User: The target is homogentisate 1,2-dioxygenase from Sphingomonas, possibly one domain of it: MLLATLIALSLPQAAAASPACPATPVDLPRGMEQWRRPTAITAAATAAKPVLLTSGLAVRATLLPVSRVTFAAPPAKPGAATSHGGLFAFDVARAGRYRVALGSAAWIDVLRGTTPVASATHGHGPSCSTIRKMVDFDLKPGRHLLQIAGSEATVVTLMVTPVD

The starting nanobody, numbered sequentially: QVQLVESGGGLVQAGGSLRLSCAASGIIFRLSIMAWYRQDPGKQRALVARIYANGYTNYDDSVKGRFTISRDNAKNTVHLQMNSLKPEDTAVYYCNALDGESLDEYWGQGTQVTVSS

Folding the sequences together gives this model.
């Protein structure tokens, strides 16, 4: 009577090498070709002295302690008292869908004047793109305000661009 | 042209009350953000209370429970009810508006509040 206990040596499955992000940058969504070339700006504390974004260009924005920001409408998700935020403006030339993209977690509101615009869709950025969040809005021509709230990070990459 | 005209300031004994009023013209008042600020000599203006277009309010911690901001969109006025006044509430009080369409900021000329002990 041979009790052959086959101890299957469970080799630790080498964690299949997680597909690391490729060394070459992944393709970005249409209209976001400038995402990887941000220029530095500082967020505005109030809407009265706006910091103007250029549609289709990315910025690396220094945010403010939320206590120093005067929002033009209460943020839908204000975040912790220790969080960061700020204000930006952008001009819509043609009615259509516009995307706000962020490189890190924060809450986004888009306003016409002091009136919030409901988002059309939202989602994550493509894998390996460094885009964390994308929120799309159907906008009419004119100046809009972008409110950022609830950021743990003091610096955020962001962009506004048409998507249609 | 935009005008913000404050009234209701003056001299009052500690523990007393005042009601400040600000009449606004030349702005889209129902969409505007209205606020009261105070200024002490040699200091920058500091927020006392703010009221948003949707009626949401913010207060400085030192005035919570004693001051109430309100708006009357029919009369284009914002008010600050100041109760349980203290000598440290003595300041010049300014009406402030952020226009609901242009987002331009406007200031009144200020009204003196003096609280005697």
């Amino acid at each position: 009577m041979l009790l052959a206990t086959l101890i299957a040596l469970s080799l630790p499955q080498a964690a299949a090498a997680s597909p690391a992000c490729p060394a070459t940058p992944v393709d970005l969504p249409r209209g976001m070709e400038q995402w990887r070339r941000p220029t530095a700006i500082t967020a505005a504390a109030t809407a009265a002295k706006p910091v103007l974004l250029t549609s289709g260009l990315a910025v690396r924005a220094t945010l403010l302690p939320v206590s120093r920001v005067t929002f033009a409408a209460p943020p839908a998700k204000p975040g912790a008292a220790t969080s960061h935020g700020g204000l930006f403006a952008f001009d819509v030339a043609r009615a259509g869908r516009y995307r706000v993209a962020l490189g890190s977690a924060a809450w986004i509101d888009v306003l016409r004047g002091t009136t919030p615009v409901a988002s059309a869709t939202h989602g994550h950025g493509p894998s390996c793109s460094t885009i964390r969040k994308m929120v799309d809005f159907d906008l009419k021509p004119g100046r809009h305000l972008l409110q950022i709230a609830g950021s743990e990070a003091t610096v955020v990459t962001l962009m506004v661009t048409p998507v249609d | 042209q935009v005008q913000l005209v404050e009234s209701g300031g003056g001299l009052v004994q500690a523990g007393g009350s005042l009601r400040l009023s600000c009449a606004a013209s030349g702005i889209i008042f129902r969409l505007s953000i209205m606020a009261w600020y105070r200024q002490d000599p040699g200091k920058q203006r500091a927020l006392v209370a703010r009221i948003y277009a949707n009626g949401y309010t913010n207060y400085d911690d030192s005035v919570k429970g004693r001051f109430t901001i309100s708006r009357d969109n029919a009369k284009n006025t914002v008010h600050l009810q100041m109760n349980s006044l203290k000598p440290e509430d003595t300041a010049v009080y300014y009406c402030n508006a952020l226009d609901g369409e242009s987002l331009d900021e406007y200031w009144g000329q200020g009204t003196q509040v003096t609280v005697s002990s």

Expert: Nothing here is measured; all structures and binding effects are computed predictions.

User: The binder's E105, in CDR3, rests against target A48. What is the expected outcome of E105→Y?

Expert: Binding is likely impaired, so the starting design remains the parent, the best so far. Y105 touches target T46 and A48, but binder L98 loses A48. The ring may gain its contact at that leucine's expense.

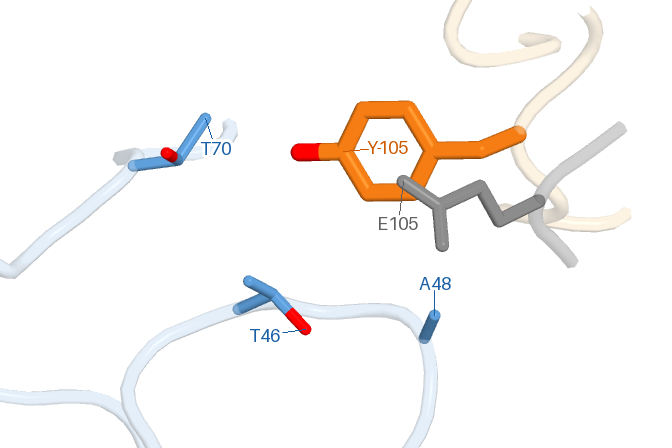
E105→Y near target T46, A48 and T70, with the old side chain gray, the new one orange and target residues blue. In every panel, a dashed line is a polar contact in that particular model; some don't hold up in repeat predictions, and the text doesn't count them.

User: Binder Y56 in CDR2 touches target P74, and G100 in CDR3 shares a backbone-to-backbone hydrogen bond with target T114. Could Y56→W with G100→L cost some grip?

Expert: Yes, the predicted grip loosens greatly, and the mutant has no reliable placement. Leucine may crowd the backbone bond, though the bulkier tryptophan could also contribute.

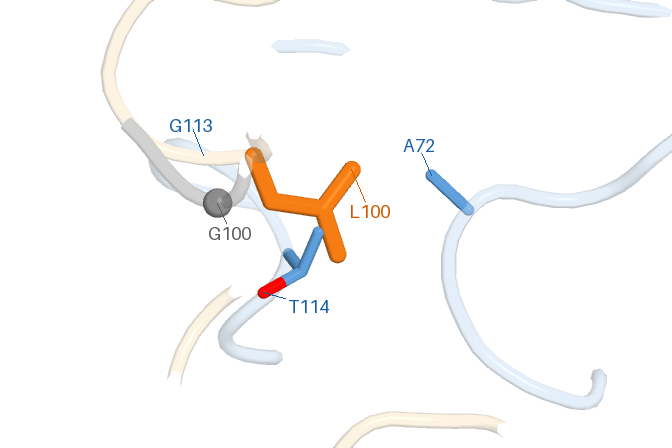
G100→L, overlaid on the parent's pose, near target A72, G113 and T114.

User: Binder I33 in CDR1 touches target A72 and T114. Binder Y52 in CDR2 hydrogen-bonds to the target's F71 backbone and lies against A72, A73 and P74. Does I33→T with Y52→F compromise binding?

Expert: Yes, severely in the prediction, with no clear bound arrangement. Phenylalanine lacks the hydrogen-bonding hydroxyl and threonine offers less nonpolar surface; either loss could matter.

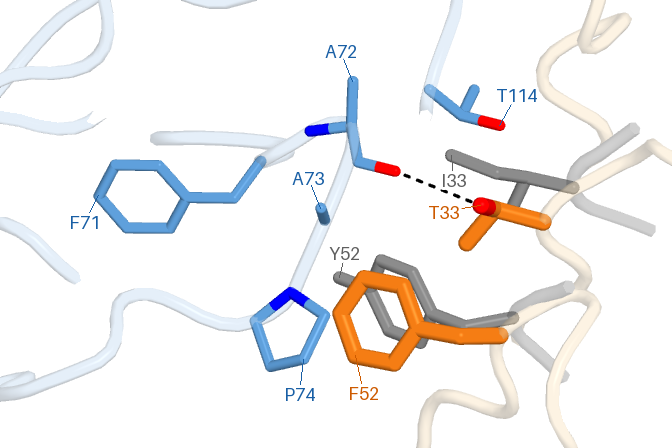
I33→T and Y52→F near target F71, A72, A73, P74 and T114.

User: Binder M34 in CDR1 makes no lasting target contact. Would you expect M34→L to loosen the hold?

Expert: No, the modelled hold tightens, and this mutant becomes the parent. L34 makes no lasting contact either, so contacts don't explain the gain. This position usually faces a nanobody's core, where leucine might support the loop better.

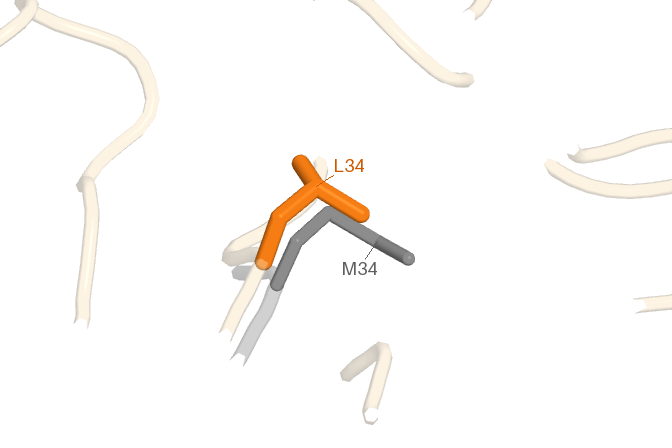
M34→L, with no target residue near enough to draw.

User: In CDR3, G100 bonds to target T114, and L103 sits against target A47 and G113. Is it correct that G100→T with L103→G outperforms the parent?

Expert: No, it is predicted to underperform badly, and its position is unresolved. Glycine removes a nonpolar contact while threonine may restrict the turn, but their effects can't be separated.

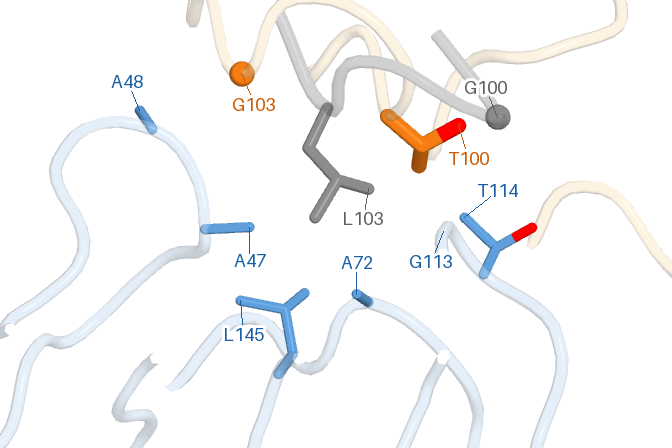
G100→T and L103→G near target A47, G113, T114 and L145.

User: Binder L31 in CDR1 hydrogen-bonds through its backbone to target T114. How is L31→I expected to compare with the parent?

Expert: It likely binds less well. I31 keeps the bond, so the contacts offer no explanation. Branching closer to the backbone may suit this loop less.

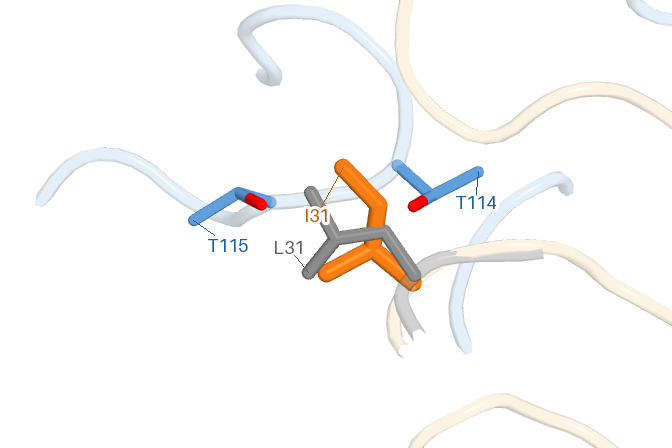
L31→I beside target T114 and T115.

User: Could L31→N, at that same contact with target T114, cost the binder some grip?

Expert: Yes, the computed grip loosens sharply, although the backbone bond again survives. Taken with isoleucine, this suggests the loop benefits from both leucine's shape and its nonpolar character.

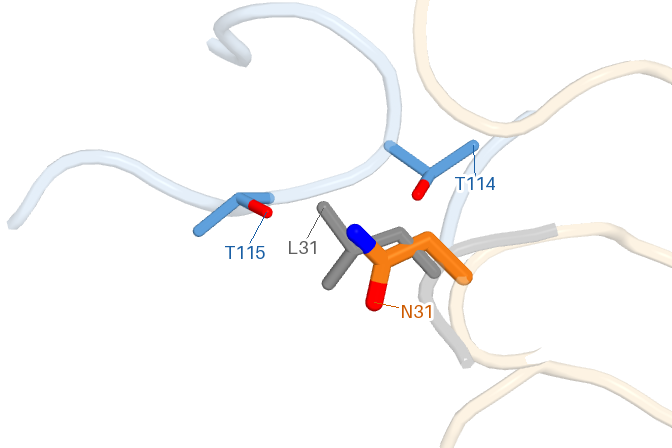
L31→N beside target T114 and T115.

User: Binder L103 touches target A47 and G113. Does L103→Y compromise binding?

Expert: Yes, predicted binding falls steeply, and no dependable pose emerges. The long aromatic side chain may not fit where leucine does.

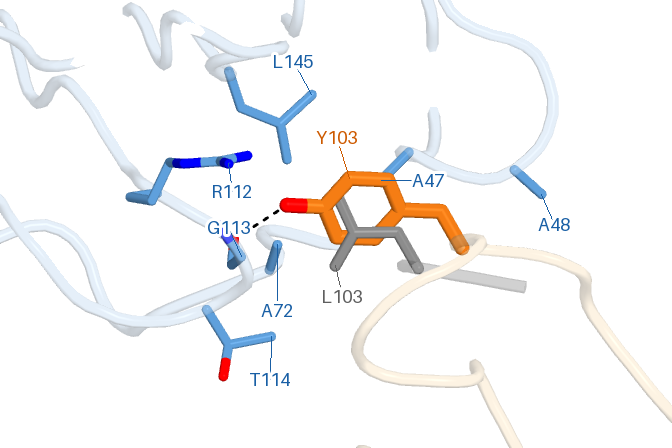
L103→Y near target A47, R112, G113 and L145.

User: Binder N54 in CDR2 only grazes target P74. Would you expect N54→F to loosen the hold?

Expert: Yes, the modelled hold is much looser. F54 finds no consistent contact, although binder E105 gains one with target A48. A small polar residue may suit this turn better than a large ring with nothing to rest on.

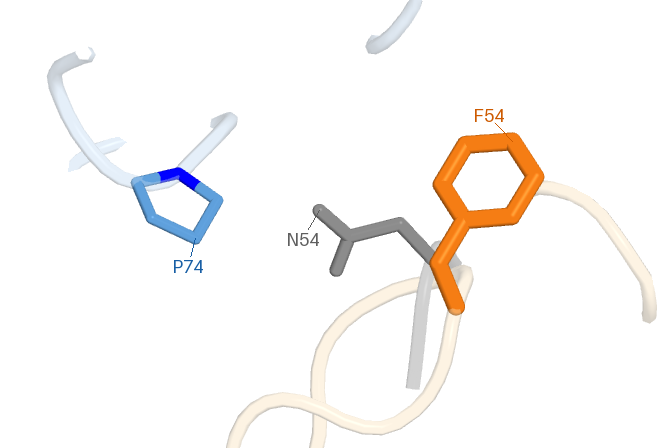
N54→F beside target P74.

User: Back at the binder's contact with target A47 and G113, is it fair to say L103→F outperforms the parent?

Expert: No, it is predicted to do far worse and cannot be placed with confidence. Since both rings fare poorly, aromatic size or shape seems a likelier problem than tyrosine's hydroxyl.

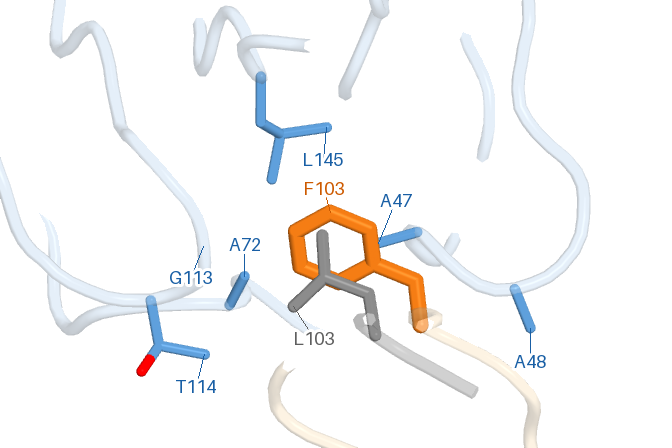
L103→F near target A47, G113 and L145.

User: What is the expected outcome of L103→D, replacing that same leucine against target A47 and G113?

Expert: Binding is likely much impaired, with no settled pose. Aspartate is smaller, so excess bulk can't be the whole story. Its charge probably suits this largely nonpolar patch poorly.

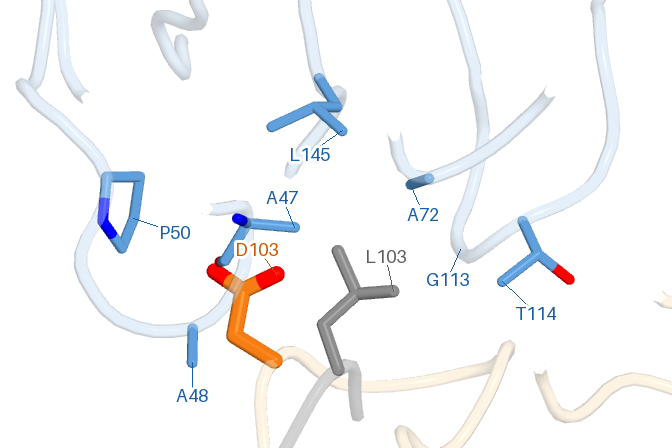
L103→D, overlaid on the parent's pose, near target A47, P50, G113 and L145.

User: Could G100→Y with L103→F, changing the binder residues that meet target T114, A47 and G113, cost some grip?

Expert: Yes, the predicted grip is far weaker, and the bound arrangement is uncertain. L103→F already does comparable harm alone, so this says little about tyrosine at 100.

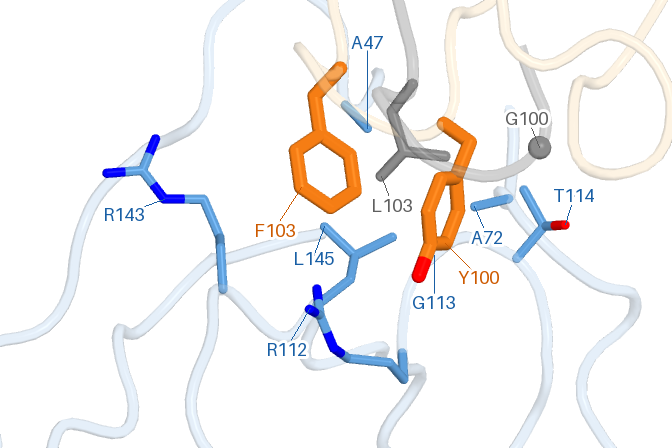
G100→Y and L103→F near target A47, G113, T114 and L145.

User: In CDR3, L98 touches target A48, while L103 meets target A47 and G113. Does L98→F with L103→S compromise binding?

Expert: Yes, computed binding suffers greatly, leaving no trustworthy pose. Losing L103 would fit the other results there, but crowding by F98 is also possible.

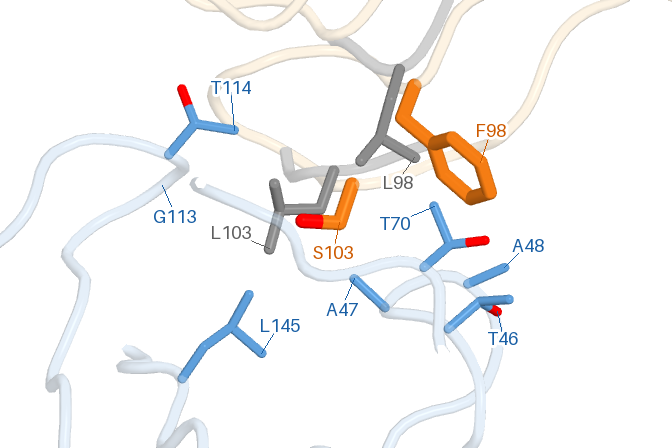
L98→F and L103→S near target A47, A48, G113 and L145.

User: Binder Y52 bonds to the target's F71 backbone and covers A72, A73 and P74; binder Y56 also touches that proline. Would you expect Y52→W with Y56→E to loosen the hold?

Expert: No, the predicted hold tightens, and both replacements join M34→L in the parent. W52 keeps the bond to target F71 and the contacts with A73 and P74, though not A72. E56 still touches target P74. Tryptophan's ring NH can donate a hydrogen bond, and its broad face may suit proline, but either replacement could supply the gain.

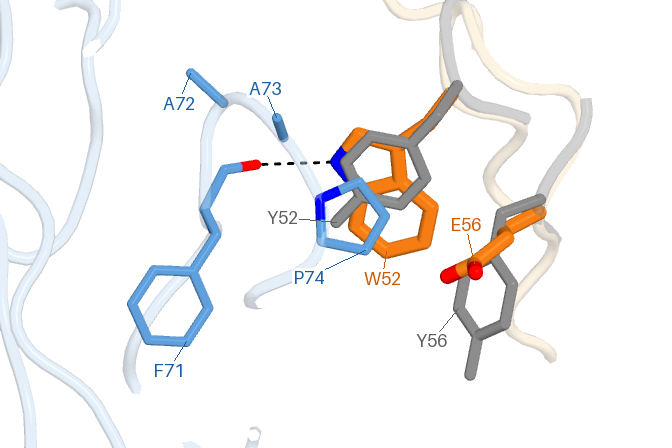
Y52→W and Y56→E near target F71, A72, A73 and P74.

User: Binder R50 in CDR2 touches target T70, and binder G100 now makes two hydrogen bonds with target T114. Is it correct that R50→Q with G100→D outperforms the parent?

Expert: No, it is predicted to fall far short, with no convincing placement. Aspartate may disturb the close backbone approach, though glutamine's share is unknown.

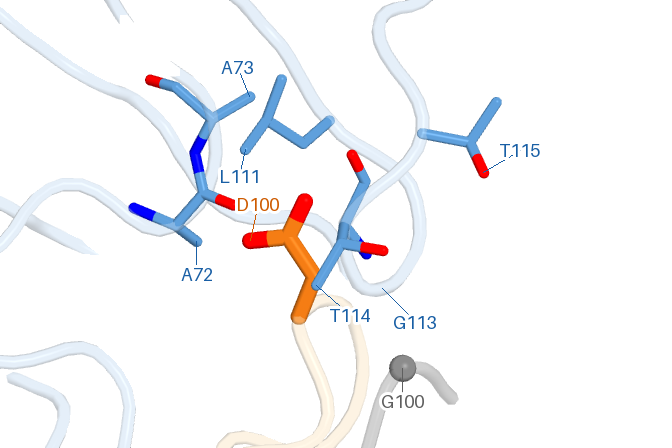
G100→D, overlaid on the parent's pose, near target A72, G113, T114 and T115.

User: Binder I33 touches target A72 and T114, while D104 in CDR3 has no stable contact. What is the expected outcome of I33→V with D104→A?

Expert: Binding is likely improved, and both replacements carry forward. V33 keeps only target A72, binder L98 gains A72, and binder R50 loses target T70. The smaller valine may make room for L98, or removing the charge at 104 may help; neither is isolated.

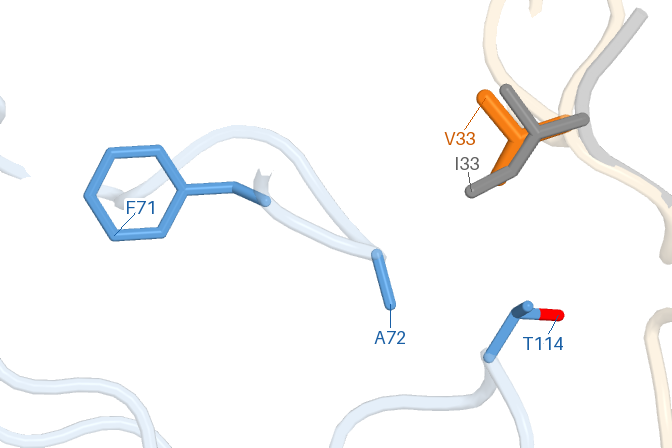
I33→V near target F71, A72 and T114.

User: Which design is best overall?

Expert: The one carrying I33→V, M34→L, Y52→W, Y56→E and D104→A: QVQLVESGGGLVQAGGSLRLSCAASGIIFRLSVLAWYRQDPGKQRALVARIWANGETNYDDSVKGRFTISRDNAKNTVHLQMNSLKPEDTAVYYCNALDGESLAEYWGQGTQVTVSS

It is predicted to bind far better than the start, with a confidently modelled interface.

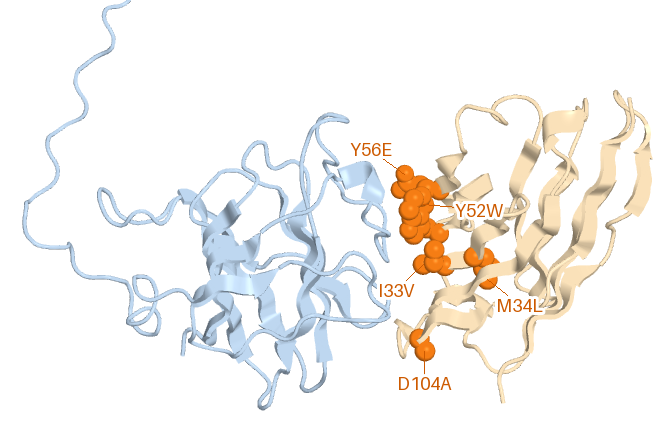
The final complex, with the target pale blue, the binder pale orange and the changed side chains as orange spheres.

User: What does this target want from a binder?

Expert: The predictions favor close nonpolar packing and backbone hydrogen bonds on a site made mostly of loops. In CDR3, they favor leucine at 103, against target A47, G113 and L145, over aromatic rings or aspartate. Binder L98 covers target A47, A48 and A72. Binder G100 bonds to target T114, and glycine looks safest there, although it is never replaced alone.

In CDR2, they favor an aromatic hydrogen-bond donor at 52 for the target's F71 backbone, best as W52 paired with E56. Asparagine is preferred to phenylalanine at 54, beside target P74.

In CDR1, they favor leucine over isoleucine or asparagine at 31, whose backbone bonds to target T114, and a compact V33 against target A72, paired with binder A104. Leucine is also favored at binder position 34, even without a steady target contact.